Interviewer: The target is a NUDIX domain-containing protein from Xanthomonadaceae: MHERVAAHLAAMVPIENERGARLLSIKEIDETAAEVLPVAFSLVIGRHSSGYLLVRNTRRGIWELPGGFIDAGESARQCATRELKEESGQHVANLRWRAALEIEVECGSTARTVYGALYCTDIDTPSNFSGNSEIGAIGFWPESELPVEVSAIDKALLSYYA

The starting minibinder is: FLIDPVDYALYEAQRFAEELKKGAKDPEIKKELEWIEERLDDIKDYIKNNDLNEEESESILRILEEIKEILKEIRAQ

Modelled complex:
């Protein structure tokens, strides 16, 4: 299963998002092994019986996985927990490490590698979320019926791990 | 979350400023600061164009000025 899915993803990368960042690879190393990587952000795939959790960024107007940059003194897991709550109102006790993400960013003539932490979780009883200045809506979407505008990297991750 | 090269450069600038306040002298910091220096105009445009509040903007600009001064010091040696 992992080899077949990994080969499919390898044929799809690099996947460029709407701001030019490129997913280069998914490294299925465990969370402890990933501690040697300079992980800068966390992402969460939240699953409910109705579908997968996405949040709609107010400024960009597109749907995204919950996530964000890791704050000072915060672990990637703590970041994932915090961002899930802040951006969607969901509290979970069962975040499961999934993978490290290798992202390339280009600014001018210089490329830089950025690493992300990918977590998965089950959301059995979703909490209501009325929005904030950054996130205007949330939804649970079946993988086969995603909204029209989902960030390209986030969409690929859902497809790979859904 | 959508990873954006300018957002990342801003994140790195804030992180390195915090490390410097703690007295870091890691040689890799010079390489990171030079990368950020190349992005300074992009970061300033980002701040201007993204409706950051006054406190956030001032904090980031102060970090950028500290980085510039540190690089001047390193290069003068």
């Amino acid at each position: 299963m992992h080899e077949r899915v990994a080969a499919h993803l390898a044929a799809m990368v690099p996947i460029e998002n709407e701001r030019g960042a490129r997913l280069l690879s998914i490294k299925e190393i465990d969370e402890t092994a990933a501690e040697v990587l300079p992980v800068a952000f966390s992402l969460v795939i939240g699953r409910h019986s109705s579908g997968y959790l996405l949040v709609r960024n107010t400024r960009r107007g597109i749907w995204e996985l919950p996530g964000g940059f890791i704050d000072a003194g915060e672990s990637a897991r703590q970041c994932a927990t915090r961002e899930l709550k802040e951006e969607s109102g969901q509290h979970v006790a069962n975040l499961r490490w999934r993978a490290a993400l290798e992202i390339e960013v280009e600014c001018g003539s210089t490329a830089r590698t950025v690493y992300g932490a990918l977590y998965c979780t089950d959301i059995d009883t979703p909490s209501n979320f009325s929005g904030n200045s950054e996130i205007g809506a949330i939804g649970f979407w079946p993988e086969s019926e995603l909204p029209v505008e989902v960030s390209a990297i986030d969409k690929a991750l859902l497809s790979y791990y859904a | 979350f959508l990873i954006d090269p300018v957002d990342y450069a801003l994140y790195e600038a804030q992180r390195f400023a915090e490390e410097l306040k703690k007295g870091a002298k890691d040689p890799e910091i010079k390489k990171e600061l030079e990368w950020i220096e190349e992005r300074l105009d992009d970061i300033k445009d980002y701040i201007k164009n993204n409706d950051l509040n006054e406190e956030e903007s001032e904090s980031i600009l102060r970090i950028l000025e500290e980085i510039k001064e540190i690089l001047k010091e390193i290069r003068a040696q």

All structures and binding outcomes here are computed, not measured.

The first mutant changes binder Asp4 to Ser and Tyr8 to Arg. What happens?

Designer: Asp4 forms a salt bridge with target Arg19, and Tyr8, in the first helix, rests against target Phe69, Val105, Arg112 and Val114. The result is a large predicted loss, with no reliable pose. Arginine probably suits that mostly hydrophobic patch poorly, though either edit could be responsible.

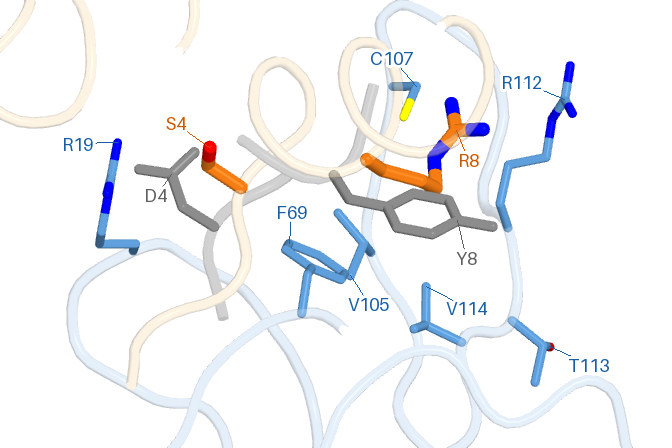
Tyr8 to Arg and Asp4 to Ser, with old side chains gray, new ones orange, and target residues including Arg19, Phe69 and Arg112 blue. These views use one predicted model apiece and draw its polar contacts as dashes; the text counts only contacts that most of the models share.

Interviewer: What about Asp4 to Pro, Asp7 to Met and Arg39 to Tyr?

Designer: The originals touch target Arg19, Phe69 and Cys107, respectively. This mutant is predicted to bind much more weakly and has no dependable placement. Proline removes a charge and restricts the binder's opening loop, which may contribute.

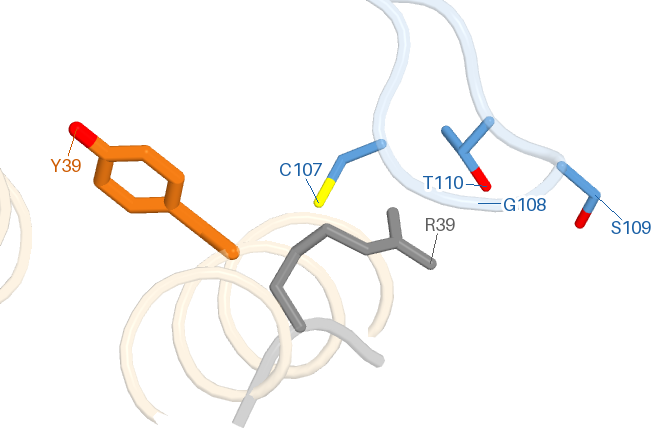
Arg39 to Tyr, overlaid on the earlier pose, near target Cys107 and Thr110.

Interviewer: And Phe1 to Ile with Arg39 to His?

Designer: Phe1 nestles among target Phe41, Leu43, Gly67, Gly68 and Phe69, while Arg39 meets target Cys107. The pair is computed to be strongly unfavorable. No trustworthy pose emerges, but branched isoleucine may fit badly where a flat ring sits.

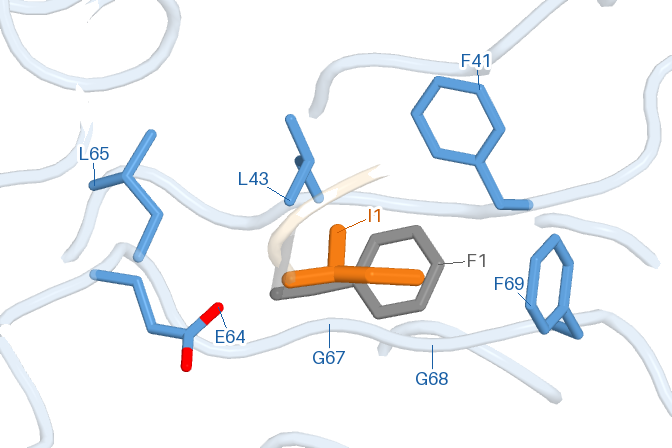
Phe1 to Ile among target Phe41, Leu43 and Phe69.

Interviewer: In the second helix, how do Lys31 to Asn and Glu32 to Arg fare?

Designer: Lys31 has no lasting contact, and Glu32 pairs with target Arg112. Predicted binding is about unchanged, so the start remains the working design. Arg32 now faces a like charge, and binder Trp35 gains a hydrogen bond to target Thr110. The salt bridge seems dispensable.

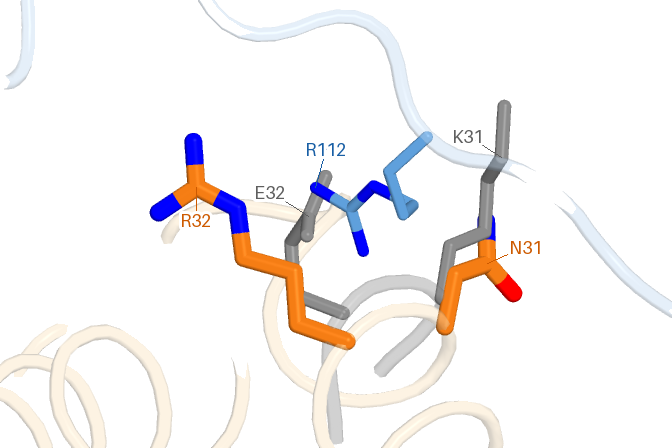
Glu32 to Arg and Lys31 to Asn, with target Arg112.

Interviewer: What of Ile3 to Glu, Pro5 to Thr and Tyr8 to Val?

Designer: All three originals touch target Val105, and Ile3 also reaches target Phe41 and Val114. A large predicted loss follows, leaving the pose uncertain. Adding charge to a hydrophobic surface while removing a ring is a plausible cause.

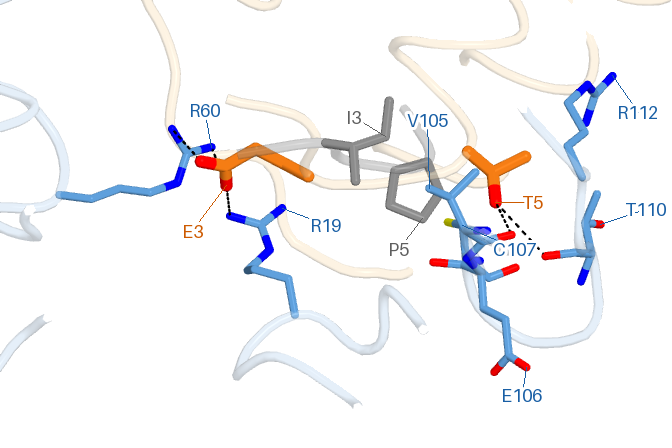
Ile3 to Glu and Pro5 to Thr, with target Arg19 and Val105.

Interviewer: Next, Asp7 to Leu, Tyr11 to Met and Glu32 to Met?

Designer: Asp7 and Tyr11 lean on target Phe69, Tyr11 also hydrogen-bonds to the target's Ile70 backbone, and Glu32 pairs with target Arg112. The set is computed to be unfavorable. Without a credible pose, I can only suspect the missing tyrosine contacts.

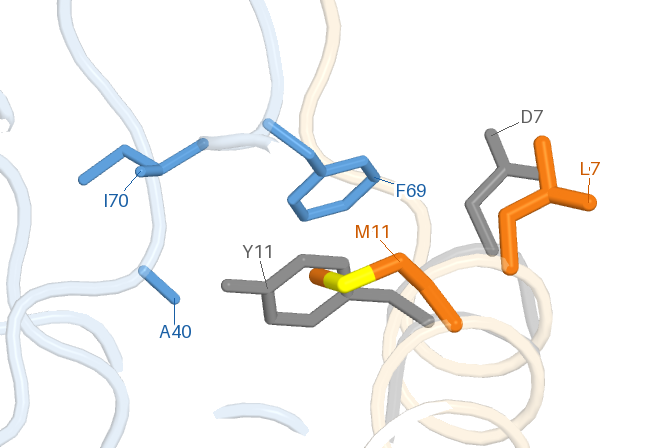
Tyr11 to Met and Asp7 to Leu, with target Ala40, Phe69 and Ile70.

Interviewer: How about Ile3 to Phe, Pro5 to Gly and Phe16 to Lys?

Designer: Ile3 lies against target Phe41, Val105 and Val114, and Pro5 against target Arg19, Val105 and Glu106. Phe16 has no consistent partner. This mutant is predicted to bind much more tightly and becomes the working design.

Phe3 additionally reaches target Phe69 and Ile103, while Gly5 only grazes the surface and Lys16 stays clear. Binder Arg15 gains a hydrogen bond to the target's Ile70 backbone, and binder Lys48 a salt bridge to target Glu134. The ring probably fills the hydrophobic site better, perhaps helped by glycine's flexibility, but no edit is isolated.

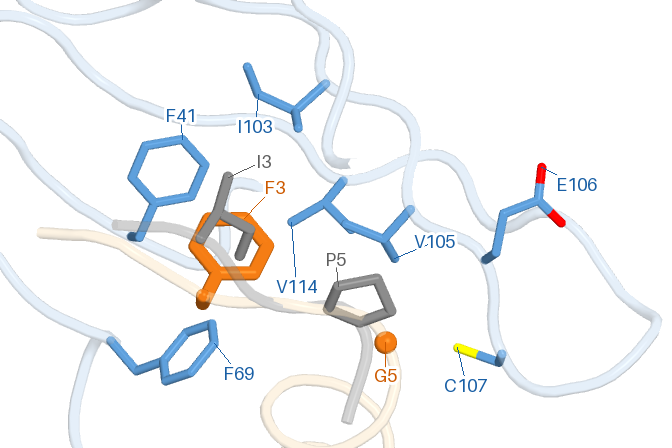
Ile3 to Phe and Pro5 to Gly, with target Phe41, Phe69, Ile103 and Val105.

Interviewer: From there, Asp4 to Gln and Tyr11 to Phe?

Designer: Asp4 holds target Arg19, and Tyr11 bonds to target Ile70. Together the edits give a predicted loss. Gln4 trades the salt bridge for a hydrogen bond, and Phe11 keeps its packing but lacks the bonding hydroxyl. Either polar change could matter.

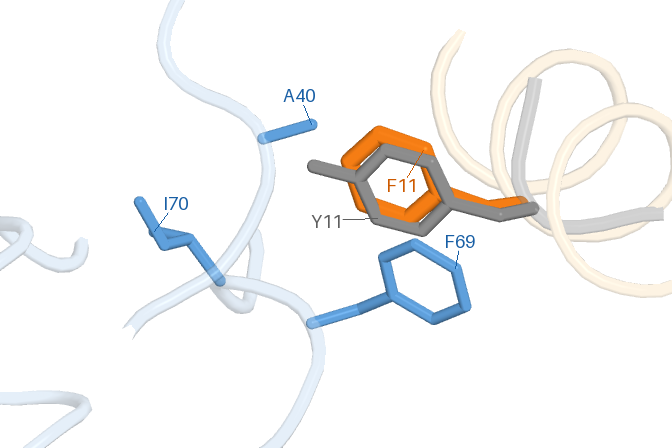
Tyr11 to Phe beside target Ala40, Phe69 and Ile70.

Interviewer: What happens with Phe1 to Tyr, Asp4 to Asn and Asp7 to Leu?

Designer: Phe1 occupies its pocket, and both aspartates now pair with target Arg19. The combination is computed to be very unfavorable. Tyr1 retains the ring contacts, but both salt bridges vanish. Leaving that arginine unpaired may be costly, as may burying a hydroxyl.

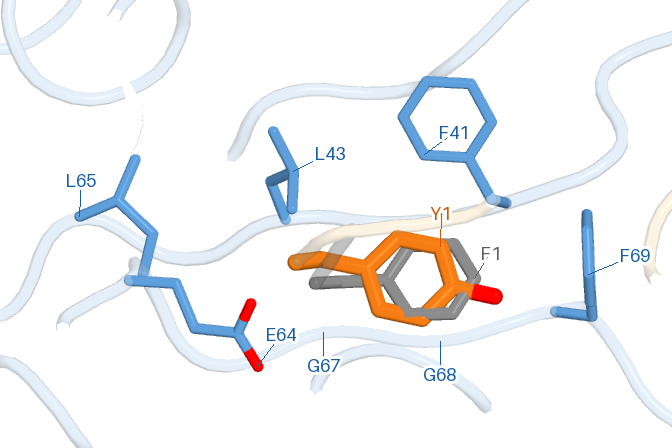
Phe1 to Tyr among target Phe41, Leu43 and Phe69.

Interviewer: And Asp4 to Asn with Lys68 to Phe?

Designer: Asp4 pairs with target Arg19, while Lys68, in the third helix, sits near the like charge of target Arg112. This is computed to be roughly neutral and is not kept. Asn4 still touches target Arg19, and Phe68 finds no stable contact. Perhaps binder Asp7 supplies enough negative charge.

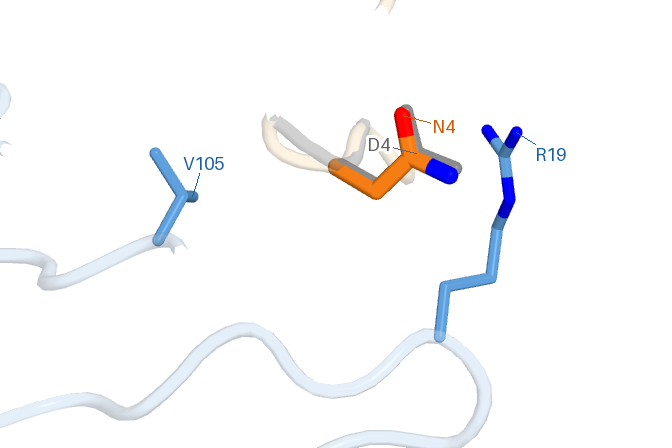
Asp4 to Asn, with target Arg19 and Val105.

Interviewer: What about Phe3 to Tyr and Arg15 to Leu?

Designer: Phe3 fills its hydrophobic site, and Arg15 contacts target Ile70 and Ala72. The mutant is predicted to bind more weakly. Tyr3 hydrogen-bonds to target Asp154 and leaves target Phe69, Val105 and Val114, while Leu15 loses the bond to the target backbone. The hydroxyl may draw the ring out of place.

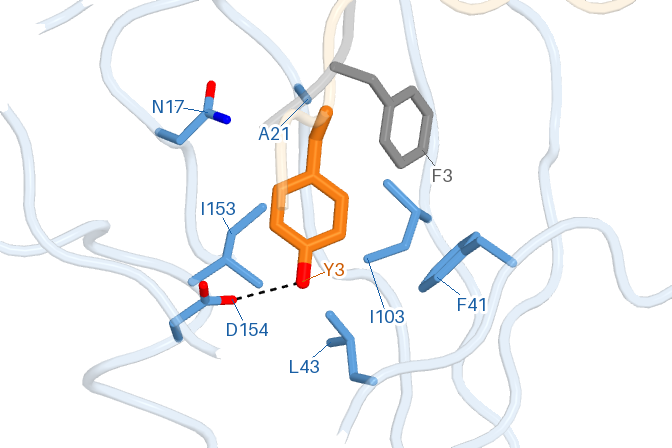
Phe3 to Tyr, with target Phe41, Ile103, Ile153 and Asp154.

Interviewer: How do Leu2 to Ile and Gly5 to Pro fare?

Designer: Leu2 touches target Asn17, Arg19, Ile62 and Ser151, and Gly5 skims target Val105 through Cys107. They bring a predicted loss. Ile2 shifts toward target Arg60, Pro5 meets target Arg19 and Val105, and binder Asn50 and Asp51 release target Arg59. Both replacements restrict the backbone, which might alter how the binder sits.

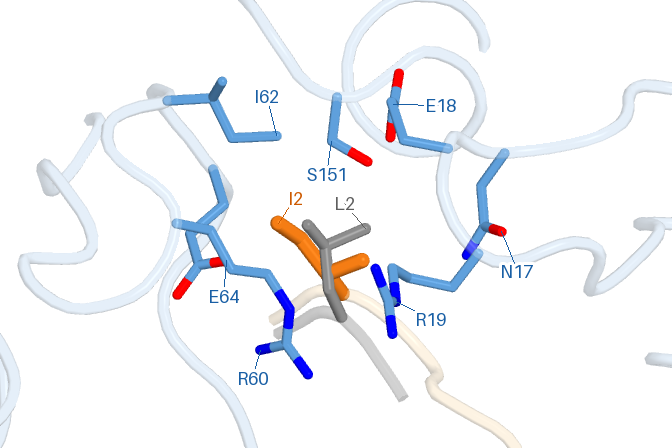
Leu2 to Ile, with target Asn17, Arg60, Ile62 and Glu64.

Interviewer: Next, Phe1 to Gly, Phe3 to Ile and Tyr11 to Trp?

Designer: All three original rings contact target Phe69. The predicted loss is large. Gly1 keeps only a backbone hydrogen bond to target Leu65, and Ile3 reaches less of its site, whereas Trp11 preserves the tyrosine's contacts. That points toward lost packing in the opening loop.

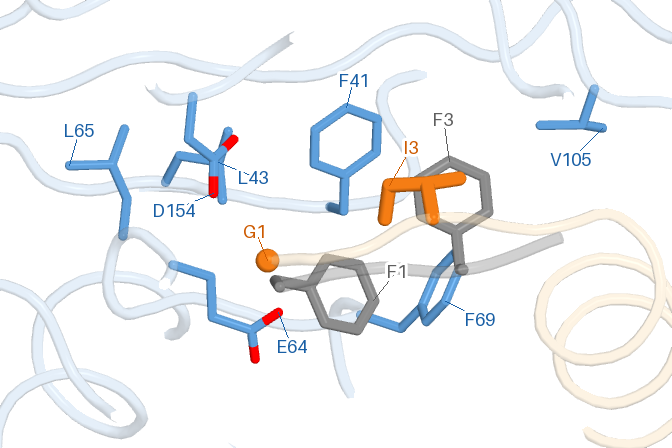
Phe1 to Gly and Phe3 to Ile, with target Phe41, Leu43 and Phe69.

Interviewer: And Phe1 to Thr, Phe3 to Tyr and Glu12 to Gln?

Designer: Both phenylalanines meet target Phe41 and Phe69, and Glu12 pairs with target Arg112. This is computed to be strongly unfavorable. The binder shifts, with Thr1 moving to target Arg60 and Leu2 entering the vacated pocket. Tyr3 bonds to target Asp154, and Gln12 to target Arg112. Leucine apparently cannot make up for these changes.

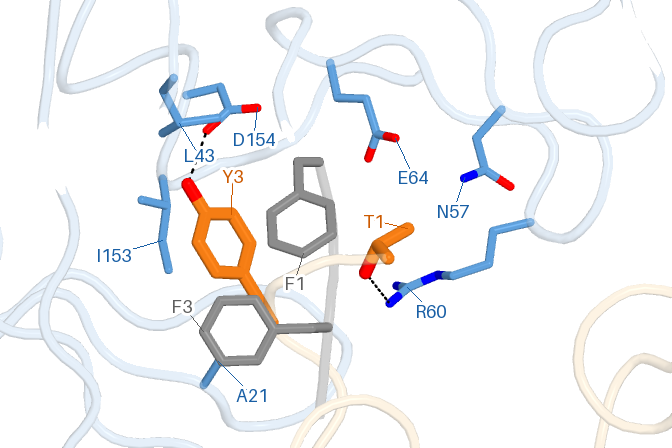
Phe3 to Tyr and Phe1 to Thr, with target Leu43, Arg60 and Asp154.

Interviewer: What of Leu2 to Asn and Asp7 to Glu?

Designer: Leu2 lies among largely polar target residues, and Asp7 touches target Arg19 and Phe69. The pair gives a predicted gain and joins the working design. Asn2 hydrogen-bonds to target Asn17, Glu64 and Ser151, with a backbone bond to target Arg19, while Glu7 keeps the salt bridge. The amide, both donor and acceptor, probably suits this polar site, though Glu7 may contribute.

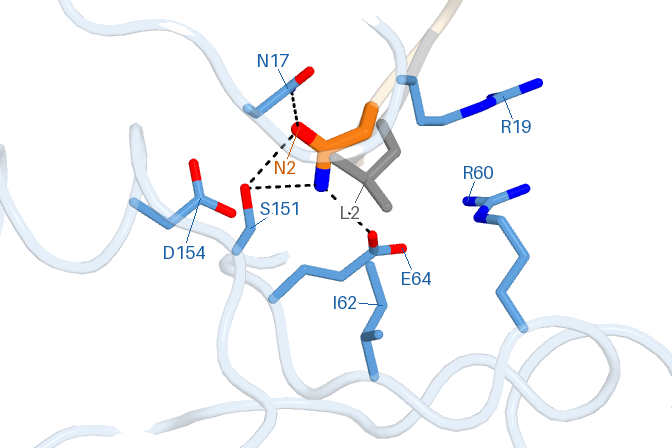
Leu2 to Asn, with target Asn17, Arg19, Glu64 and Ser151.

Interviewer: How about Tyr8 to Lys and Ile47 to Leu?

Designer: Tyr8 covers target Phe69, Val105, Arg112 and Val114, and Ile47 just brushes target Arg59. The mutant is predicted to bind far more weakly. Lys8 retains only the valines, and Leu47 makes a backbone hydrogen bond to target Arg59. Replacing a broad ring with a positive charge near target Arg112 is the likelier problem.

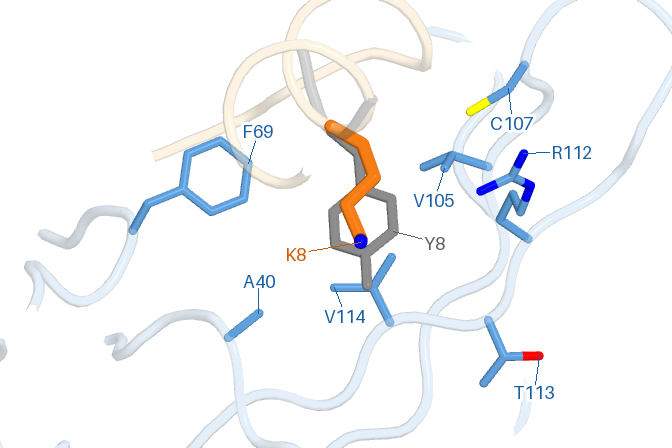
Tyr8 to Lys, with target Phe69, Val105, Arg112 and Val114.

Interviewer: What happens with Lys21 to Arg, Asp42 to Glu and Lys48 to Glu?

Designer: Only Lys48 steadily engages the target, at Arg59 and Glu134. Predicted binding stays about level, and the working design stands. Glu48 keeps the backbone bond to target Arg59 but faces a like charge at target Glu134, suggesting that this salt bridge adds little.

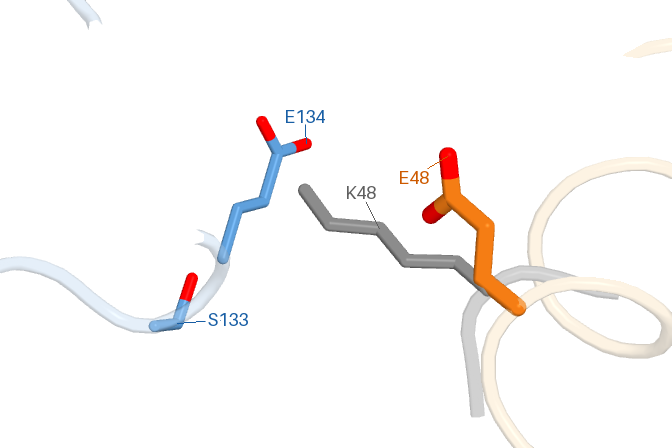
Lys48 to Glu beside target Ser133 and Glu134.

Interviewer: And Glu7 to Met, Tyr8 to Arg and Lys68 to Glu?

Designer: Glu7 pairs with target Arg19, Tyr8 covers its hydrophobic patch, and Lys68 neighbors target Arg112. The outcome is a large predicted loss, with no reliable pose to explain it. It does match every other mutant that replaces Tyr8.

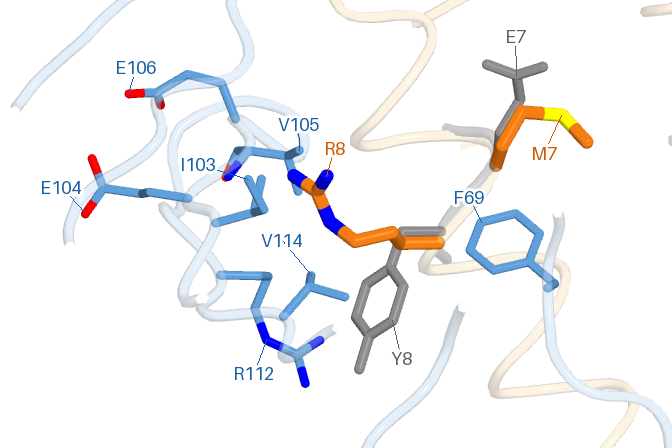
Tyr8 to Arg and Glu7 to Met, overlaid on the earlier pose, with target Phe69, Val105 and Arg112.

Interviewer: Which design comes out best overall?

Designer: The one carrying Leu2 to Asn, Ile3 to Phe, Pro5 to Gly, Asp7 to Glu and Phe16 to Lys. It has a confidently modelled interface and is predicted to bind much more tightly than the start: FNFDGVEYALYEAQRKAEELKKGAKDPEIKKELEWIEERLDDIKDYIKNNDLNEEESESILRILEEIKEILKEIRAQ

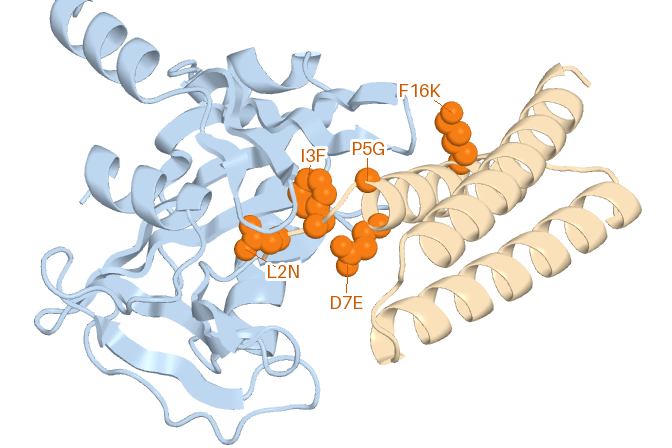
The final complex, with the target pale blue, the binder pale orange, and side chains that differ from the start as orange spheres.

Interviewer: So what does this target want from a binder?

Designer: Because the edits come in groups, individual roles are inferred. The predictions favor aromatic rings around target Phe69: phenylalanine at binder positions 1 and 3, and tyrosine at 8 and 11, the latter bonding to the target backbone. They also favor asparagine at 2 for the polar site, glycine at 5 alongside Phe3, and acidic residues at 4 and 7 facing target Arg19, although the charge at 4 appears expendable when 7 is acidic.

Charges at binder positions 32 and 48 seem to matter little. The predictions argue against removing the rings, adding a hydroxyl at 3, placing a positive charge at 8, or leaving target Arg19 without an acidic partner.